A phenylalanine, set beside an isoleucine on one of the target's helices, is the landmark of this site, where hydrophobic and charged side chains lie close together. The target is a death domain-containing protein from the sponge Amphimedon queenslandica, and the binder is a nanobody of 112 residues. Every structure and every change in binding described here is calculated, and none is measured.

Target sequence: MATPFVKESKRHQPLKIFDLDKILTLLKRHRFSSHRYYDLGLDLGLHSHTLHDIENKYYGDADRCLRECLIAWLLQRDSVMRGGPTYDALIQALRKMGANAVADGIEEDSKE

Starting nanobody: EVQLVESGGGLVQAGGSLRLSCVASGITDGITHMAWYRQPPGNERDWVATIVDDRTFYADSVKGRFTVSRDNAKNTLYLQMNSLEPEDTATYYCWDLLRGIWGQGTLVTVSS

This is the structural model for those sequences.
Amino acid sequence: MATPFVKESKRHQPLKIFDLDKILTLLKRHRFSSHRYYDLGLDLGLHSHTLHDIENKYYGDADRCLRECLIAWLLQRDSVMRGGPTYDALIQALRKMGANAVADGIEEDSKE
Amino acid sequence: EVQLVESGGGLVQAGGSLRLSCVASGITDGITHMAWYRQPPGNERDWVATIVDDRTFYADSVKGRFTVSRDNAKNTLYLQMNSLEPEDTATYYCWDLLRGIWGQGTLVTVSS
Repeated sequence: MATPFVKESKRHQPLKIFDLDKILTLLKRHRFSSHRYYDLGLDLGLHSHTLHDIENKYYGDADRCLRECLIAWLLQRDSVMRGGPTYDALIQALRKMGANAVADGIEEDSKE
Repeated sequence: EVQLVESGGGLVQAGGSLRLSCVASGITDGITHMAWYRQPPGNERDWVATIVDDRTFYADSVKGRFTVSRDNAKNTLYLQMNSLEPEDTATYYCWDLLRGIWGQGTLVTVSS
């Protein structure tokens, strides 16, 4: 019933700043730990100096650090990966950092 | 603790103007990442506008009619709404992107 469906357009649609809440909801639903924000940010294409500044500004508050990383990514503050911010880019970054269960969950939700 | 309180809603004739305010309390480091959303009766919340530092972003449906701004001295976010249409009828919410908190909302009703 679930088709091996050609409609991957949602996965490749450009994400915007107003998608932040949906992205955070998906990450929490699939139990992504906010403490891993730095690795996620690197794999999403943020520069290390951007992540270091976020870490210093919000030290001890992993949730704010994660939010600021995602905001910076969605606004393309650094030269992010080619193709811009998409669910596909998020899924690939999660897999690269070994968060495969989170990536699998988001991938399944994004087919809808 | 940070709290957001919206005000300025009310009943207005089509073509009229309103200015909404969102006052943030408990702030020590400013309201630099803020957004307005609205929820029309019986519908989901829709994004209206976002301000991040000095950059502003608008939904296509309000571009040219609405202006988001803030006054950091008063810890207040504003939404100037001009050329109001009945389709703008909604409860308007402010959202702090970094802290992940919403205000309680203020109702705007635009009569034809």

Numbering runs sequentially along each chain and follows no antibody scheme. The landmark is target F18, and in the starting model the nanobody's framework meets it: W47 packs against it and Y37 hydrogen-bonds to its backbone. In CDR2, T50 touches target I17, while V52 and F57 rest on target L75. CDR1 contributes H33, on target E68 and I71, and D29, which forms a salt bridge with target R64. From CDR3, L97 and L98 lie against the target, and R99 sits near the like charge of R64. Each design is made from the baseline, the best sequence so far, and is compared with it.

The first design is F57L/L97F. Binder F57 rests on target L75, while L97 packs against I17, L20 and I71 and makes a backbone hydrogen bond to R67. Predicted affinity falls sharply. The model cannot place this variant with confidence, so there are no new contacts to read. Removing a ring at one hydrophobic contact and adding one at another may spoil the fit, but the two effects cannot be separated.

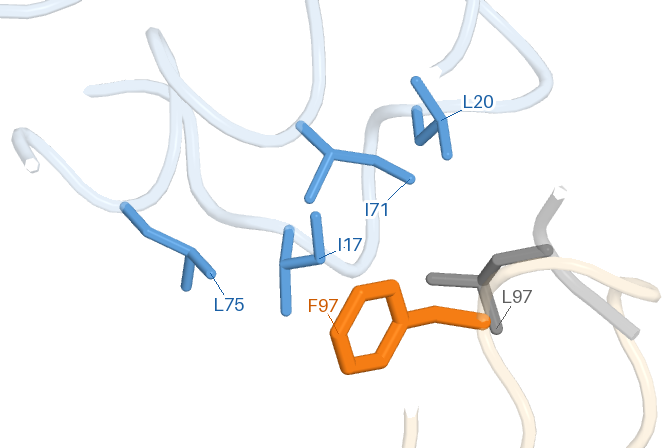
L97F near target I17, L20, I71 and L75, with the old side chain in gray, the new one in orange and target residues in blue. The close-ups each come from a single predicted structure, whose polar contacts are dashed; the discussion ignores those that don't recur across predictions.

D54E lengthens an acidic CDR2 residue that has no consistent contact with the target. By the model, this design is less likely to bind, and its position on the target is uncertain. The contacts offer no explanation, although the shorter aspartate may help shape the loop's turn.

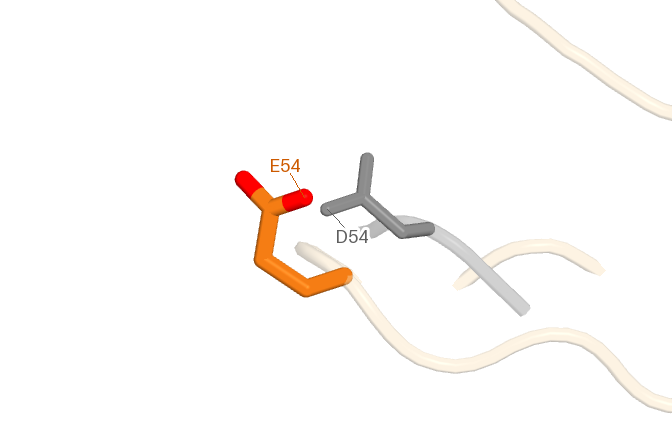
D54E, with no target residue near enough to be drawn.

L98F puts an aromatic ring in CDR3, where the leucine lies against target E68 and I71. The result is a large fall in predicted affinity, and no reliable binding geometry emerges. A rigid, flat ring may not fit the space that a branched leucine occupies against this helix.

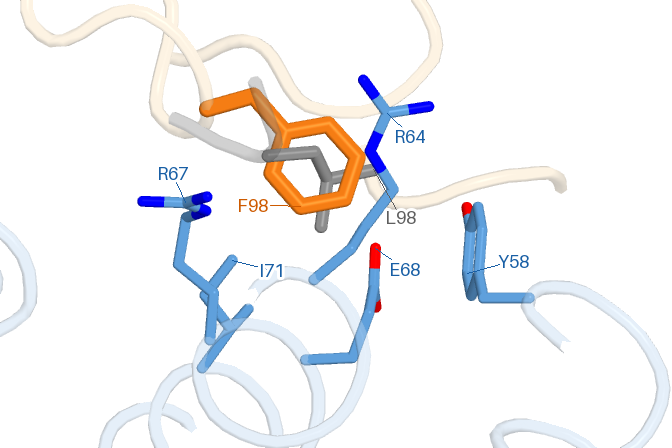
L98F with target Y58, R64, R67, E68 and I71.

W95K replaces a tryptophan at the base of CDR3 that only grazes target D21 and R67. The model finds this design far more likely to bind. The lysine forms a salt bridge with D21, which probably outweighs its closeness to the positive R67. The surroundings shift too: binder W47 gains target I17 and L98 gains target Y58, while Y37 loses its hydrogen bond to F18, L97 leaves I17 and L98 leaves I71. W95K becomes the baseline.

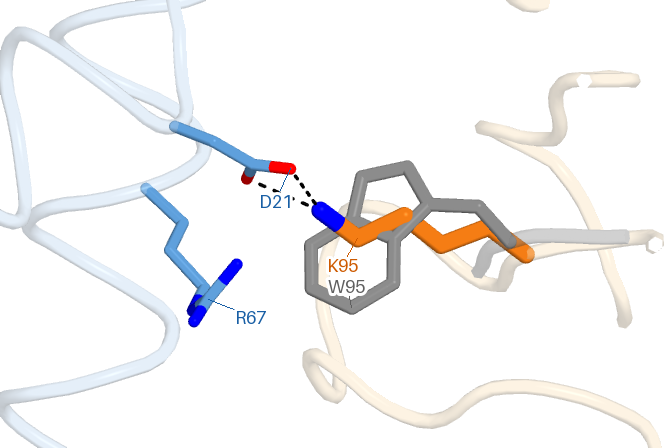
W95K with target D21 and R67.

A59W puts a large ring at the end of CDR2, where the alanine makes no lasting target contact. Predicted affinity is essentially unchanged. The tryptophan does reach target F18, so an added aromatic contact need not bring a gain. The substitution is not kept at this step.

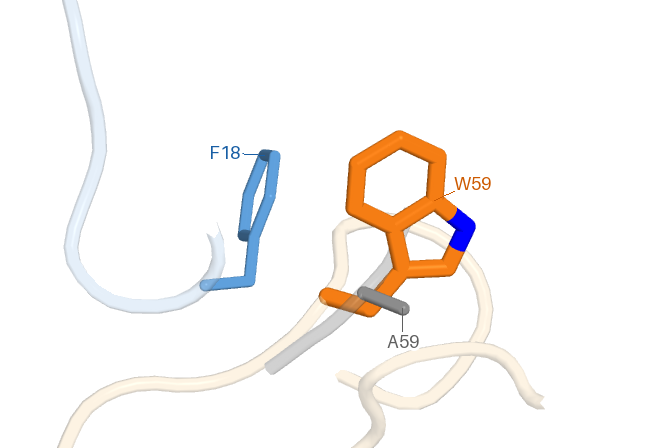
A59W with target F18.

Y58N changes the binder's own Y58, a CDR2 residue with no regular contact across the interface. The design is about as likely to bind as the baseline, by the model. The asparagine also stays clear of the target, which suggests that this side chain matters little to recognition. The baseline keeps its tyrosine.

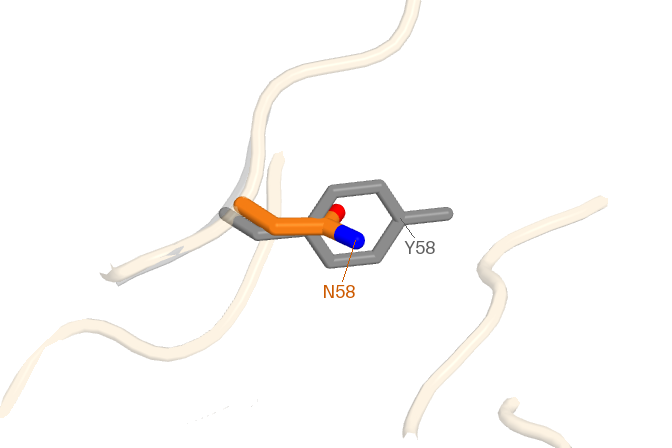
Binder Y58N, with no target residue within drawing range.

R55S shortens a CDR2 arginine that just brushes target L75. Predicted affinity holds level. The serine has no stable contact of its own, while nearby binder D53 picks up a salt bridge with target R77. That pairing may offset a small loss or simply count for little, and the baseline stays the same.

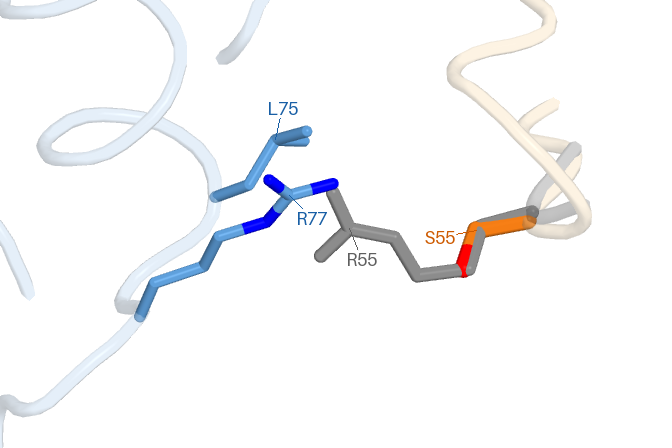
R55S with target L75 and R77.

L97Y alters the CDR3 leucine that now packs against target L20 and I71 and bonds through its backbone to R67. Predicted affinity falls. The tyrosine keeps these contacts and adds I17, and binder K95 is no longer close to R67, so the contacts alone do not account for the loss. A bulky ring may sit poorly among these aliphatic side chains, a reading that also fits the earlier design containing L97F.

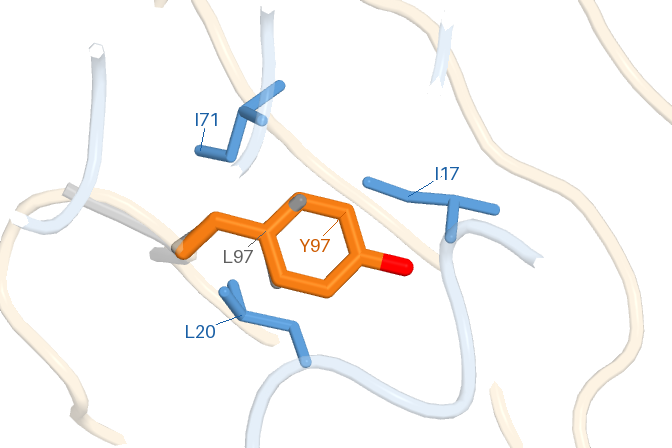
L97Y with target I17, L20 and I71.

H33Y enlarges the CDR1 histidine that hydrogen-bonds to target E68 and leans on I71. This design is much less likely to bind, by the model, which settles on no dependable arrangement of the complex. Tyrosine can also donate a hydrogen bond, but its hydroxyl lies farther out, and it may be too long to serve both neighbors.

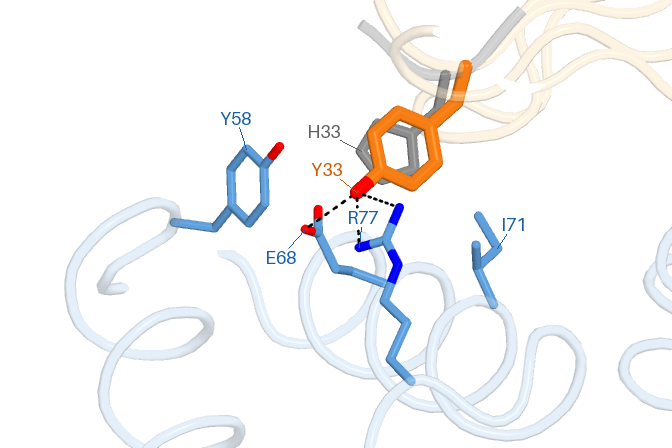
H33Y with target Y58, E68, I71 and R77.

G100E adds an acidic side chain to CDR3, where the glycine has only a glancing contact with target R67. Predicted affinity falls steeply. The glutamate packs along R67, and binder K95 is no longer near that arginine, but the new carboxylate lies close to target D21. Repulsion from the very aspartate that K95 pairs with is a likely cost.

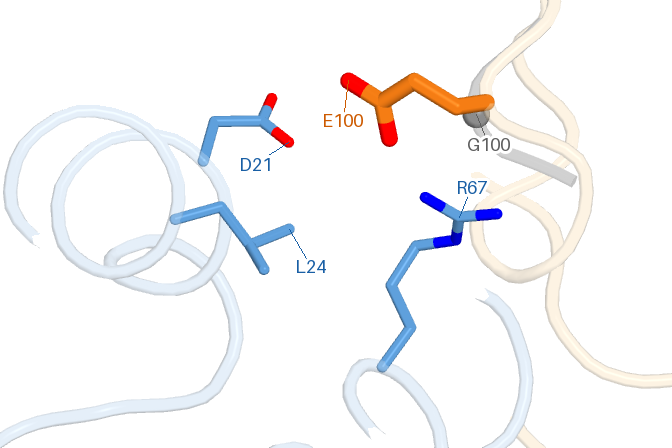
G100E with target D21, L24 and R67.

R55L/F57Y changes both the binder arginine that skims target L75 and the phenylalanine that packs against it. The model rates the pair less likely to bind. L55 makes only faint contact with target R77, and Y57 stays on L75. Either a polar hydroxyl near a hydrophobic patch or an exposed leucine could be responsible, and this design does not distinguish them.

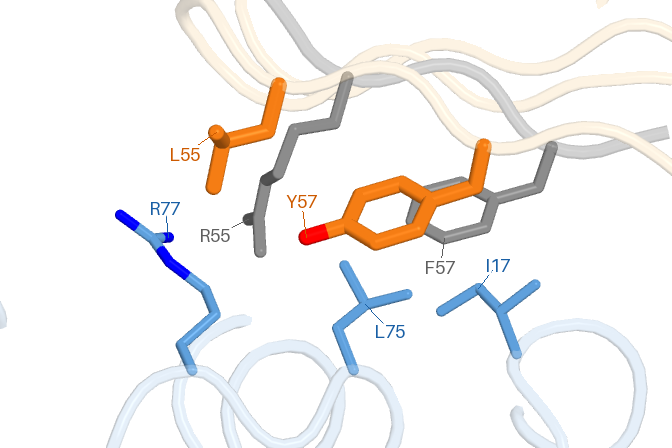
R55L/F57Y with target I17, L75 and R77.

F57L/K95I replaces the binder's ring on target L75 together with the lysine that pairs with target D21. A large fall in predicted affinity follows, and the model gives no trustworthy placement. Isoleucine cannot form the salt bridge, which is a plausible cause. However, F57L also appears in the first design, with a similar result, so it may contribute as well.

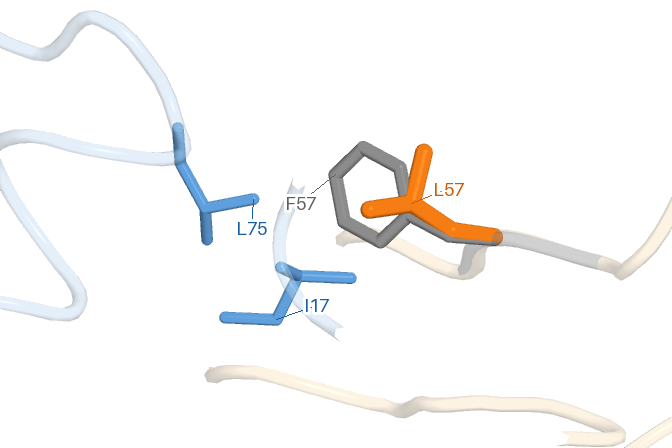
F57L with target I17 and L75, the variant overlaid on the baseline's pose.

G100K gives a positive side chain to the binder glycine at the edge of target R67. By the model, binding becomes far less likely, and how the variant would dock is unresolved. The lysine may be repelled by R67 or compete with binder K95 for D21. With oppositely charged target residues so close, this position seems to suit neither charge.

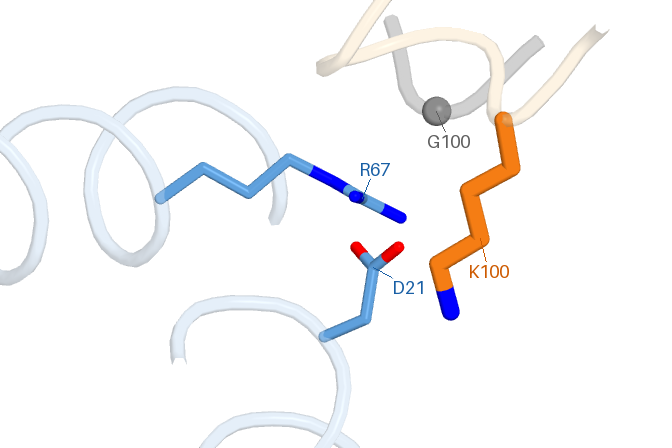
G100K with target D21 and R67.

R55Q swaps the binder arginine that lightly touches target L75 for a neutral amide. There is no appreciable change in predicted affinity. The glutamine hydrogen-bonds to target R77, but a bond at the rim of the interface competes with water and may be worth little. R55 stays in the baseline.

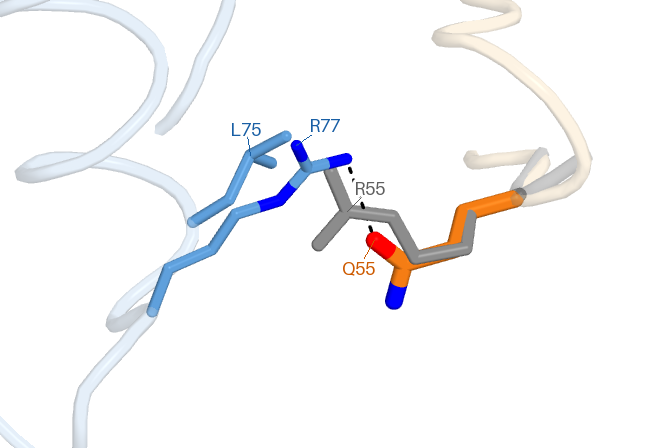
R55Q with target L75 and R77.

A59W/G100W places tryptophans at two small binder residues, the alanine that stands clear of the target and the glycine that grazes R67. Predicted affinity rises. W59 packs on target F18, and W100 spreads across L20, D21, L24 and R67. Binder Y37 gains a hydrogen bond to D21, F57 reaches I17, the backbone bond to R67 passes from L97 to L98, and K95 is no longer close to R67.

Since A59W alone makes no difference on the same baseline, W100 probably supplies the gain, though the two may cooperate. Its broad, neutral ring can cover the target's leucines without the charge conflicts of glutamate or lysine. Both substitutions enter the baseline.

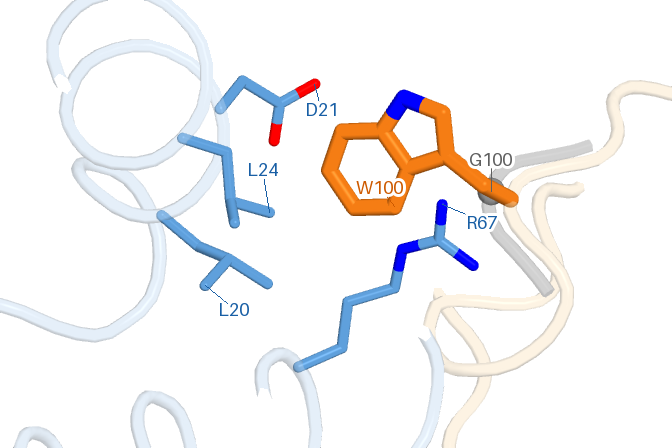
G100W with target L20, D21, L24 and R67.

K95R keeps the positive charge on the binder residue that forms a salt bridge with target D21. Predicted affinity falls a long way. The arginine retains the bridge and also packs against D21, but binder Y37 loses its hydrogen bond to that residue, F57 leaves I17 and L97 leaves L20. The larger guanidinium group probably disturbs the surrounding fit, so charge alone is not enough here.

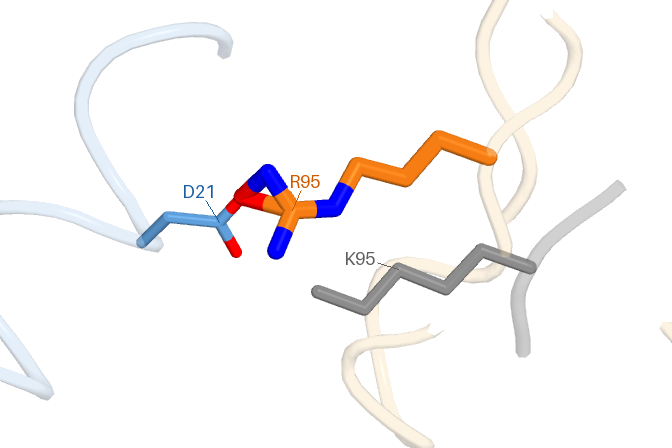
K95R with target D21.

T50V exchanges a hydroxyl for a methyl group on the CDR2 threonine that lies against target I17. The design is more likely to bind, by the model. Valine touches both I17 and F18, and binder W47 gives up I17 while gaining L20, D21 and a hydrogen bond to the backbone of F18. A nonpolar side chain of the same shape probably suits this hydrophobic patch better, and T50V is kept.

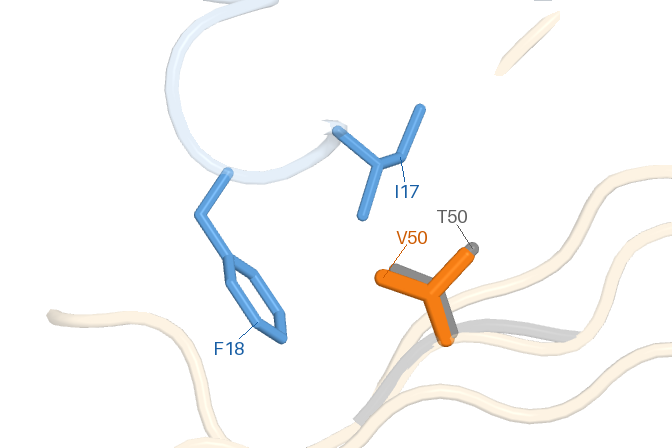
T50V with target I17 and F18.

The best design overall is T50V/A59W/W95K/G100W. Its interface is modelled with confidence, and its predicted affinity is far above that of the starting nanobody.

Final sequence: EVQLVESGGGLVQAGGSLRLSCVASGITDGITHMAWYRQPPGNERDWVAVIVDDRTFYWDSVKGRFTVSRDNAKNTLYLQMNSLEPEDTATYYCKDLLRWIWGQGTLVTVSS

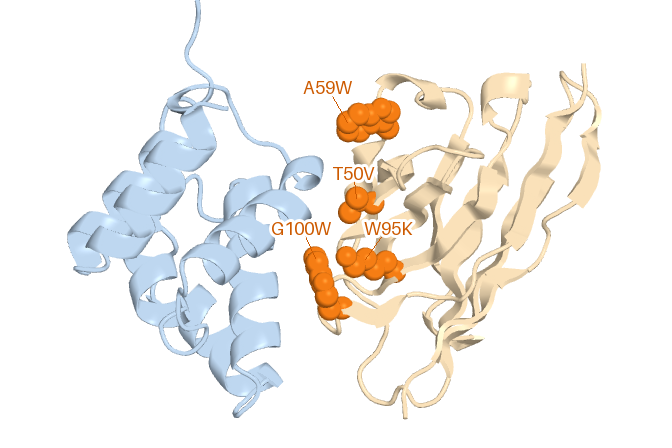
The final complex, with the target in pale blue, the binder in pale orange and the side chains that differ from the start as orange spheres.

For this target, the predictions favor a binder that pairs with D21 and covers the hydrophobic surface around it. Lysine at binder position 95 gives the largest modelled gain, and Y37 adds a hydrogen bond to the same aspartate in the final model. Position 100 does best with a large neutral ring over target L20, L24 and R67, and position 50 with a small nonpolar side chain against I17 and F18. W47 and W59 also cover F18, although W59 shows no benefit alone.

Elsewhere, the predictions favor keeping the binder's leucines at 97 and 98 and its compact histidine at 33, which together lie over target L20, R67, E68 and I71. F57 on L75 is also worth keeping, though it is only ever changed alongside another residue, and D29's salt bridge with R64 persists but is untested. Position 55 tolerates serine or glutamine, and position 58 asparagine. The substitutions to avoid, by the model, are arginine at 95, either charge at 100, larger aromatic rings at 33, 97 or 98, and glutamate at 54.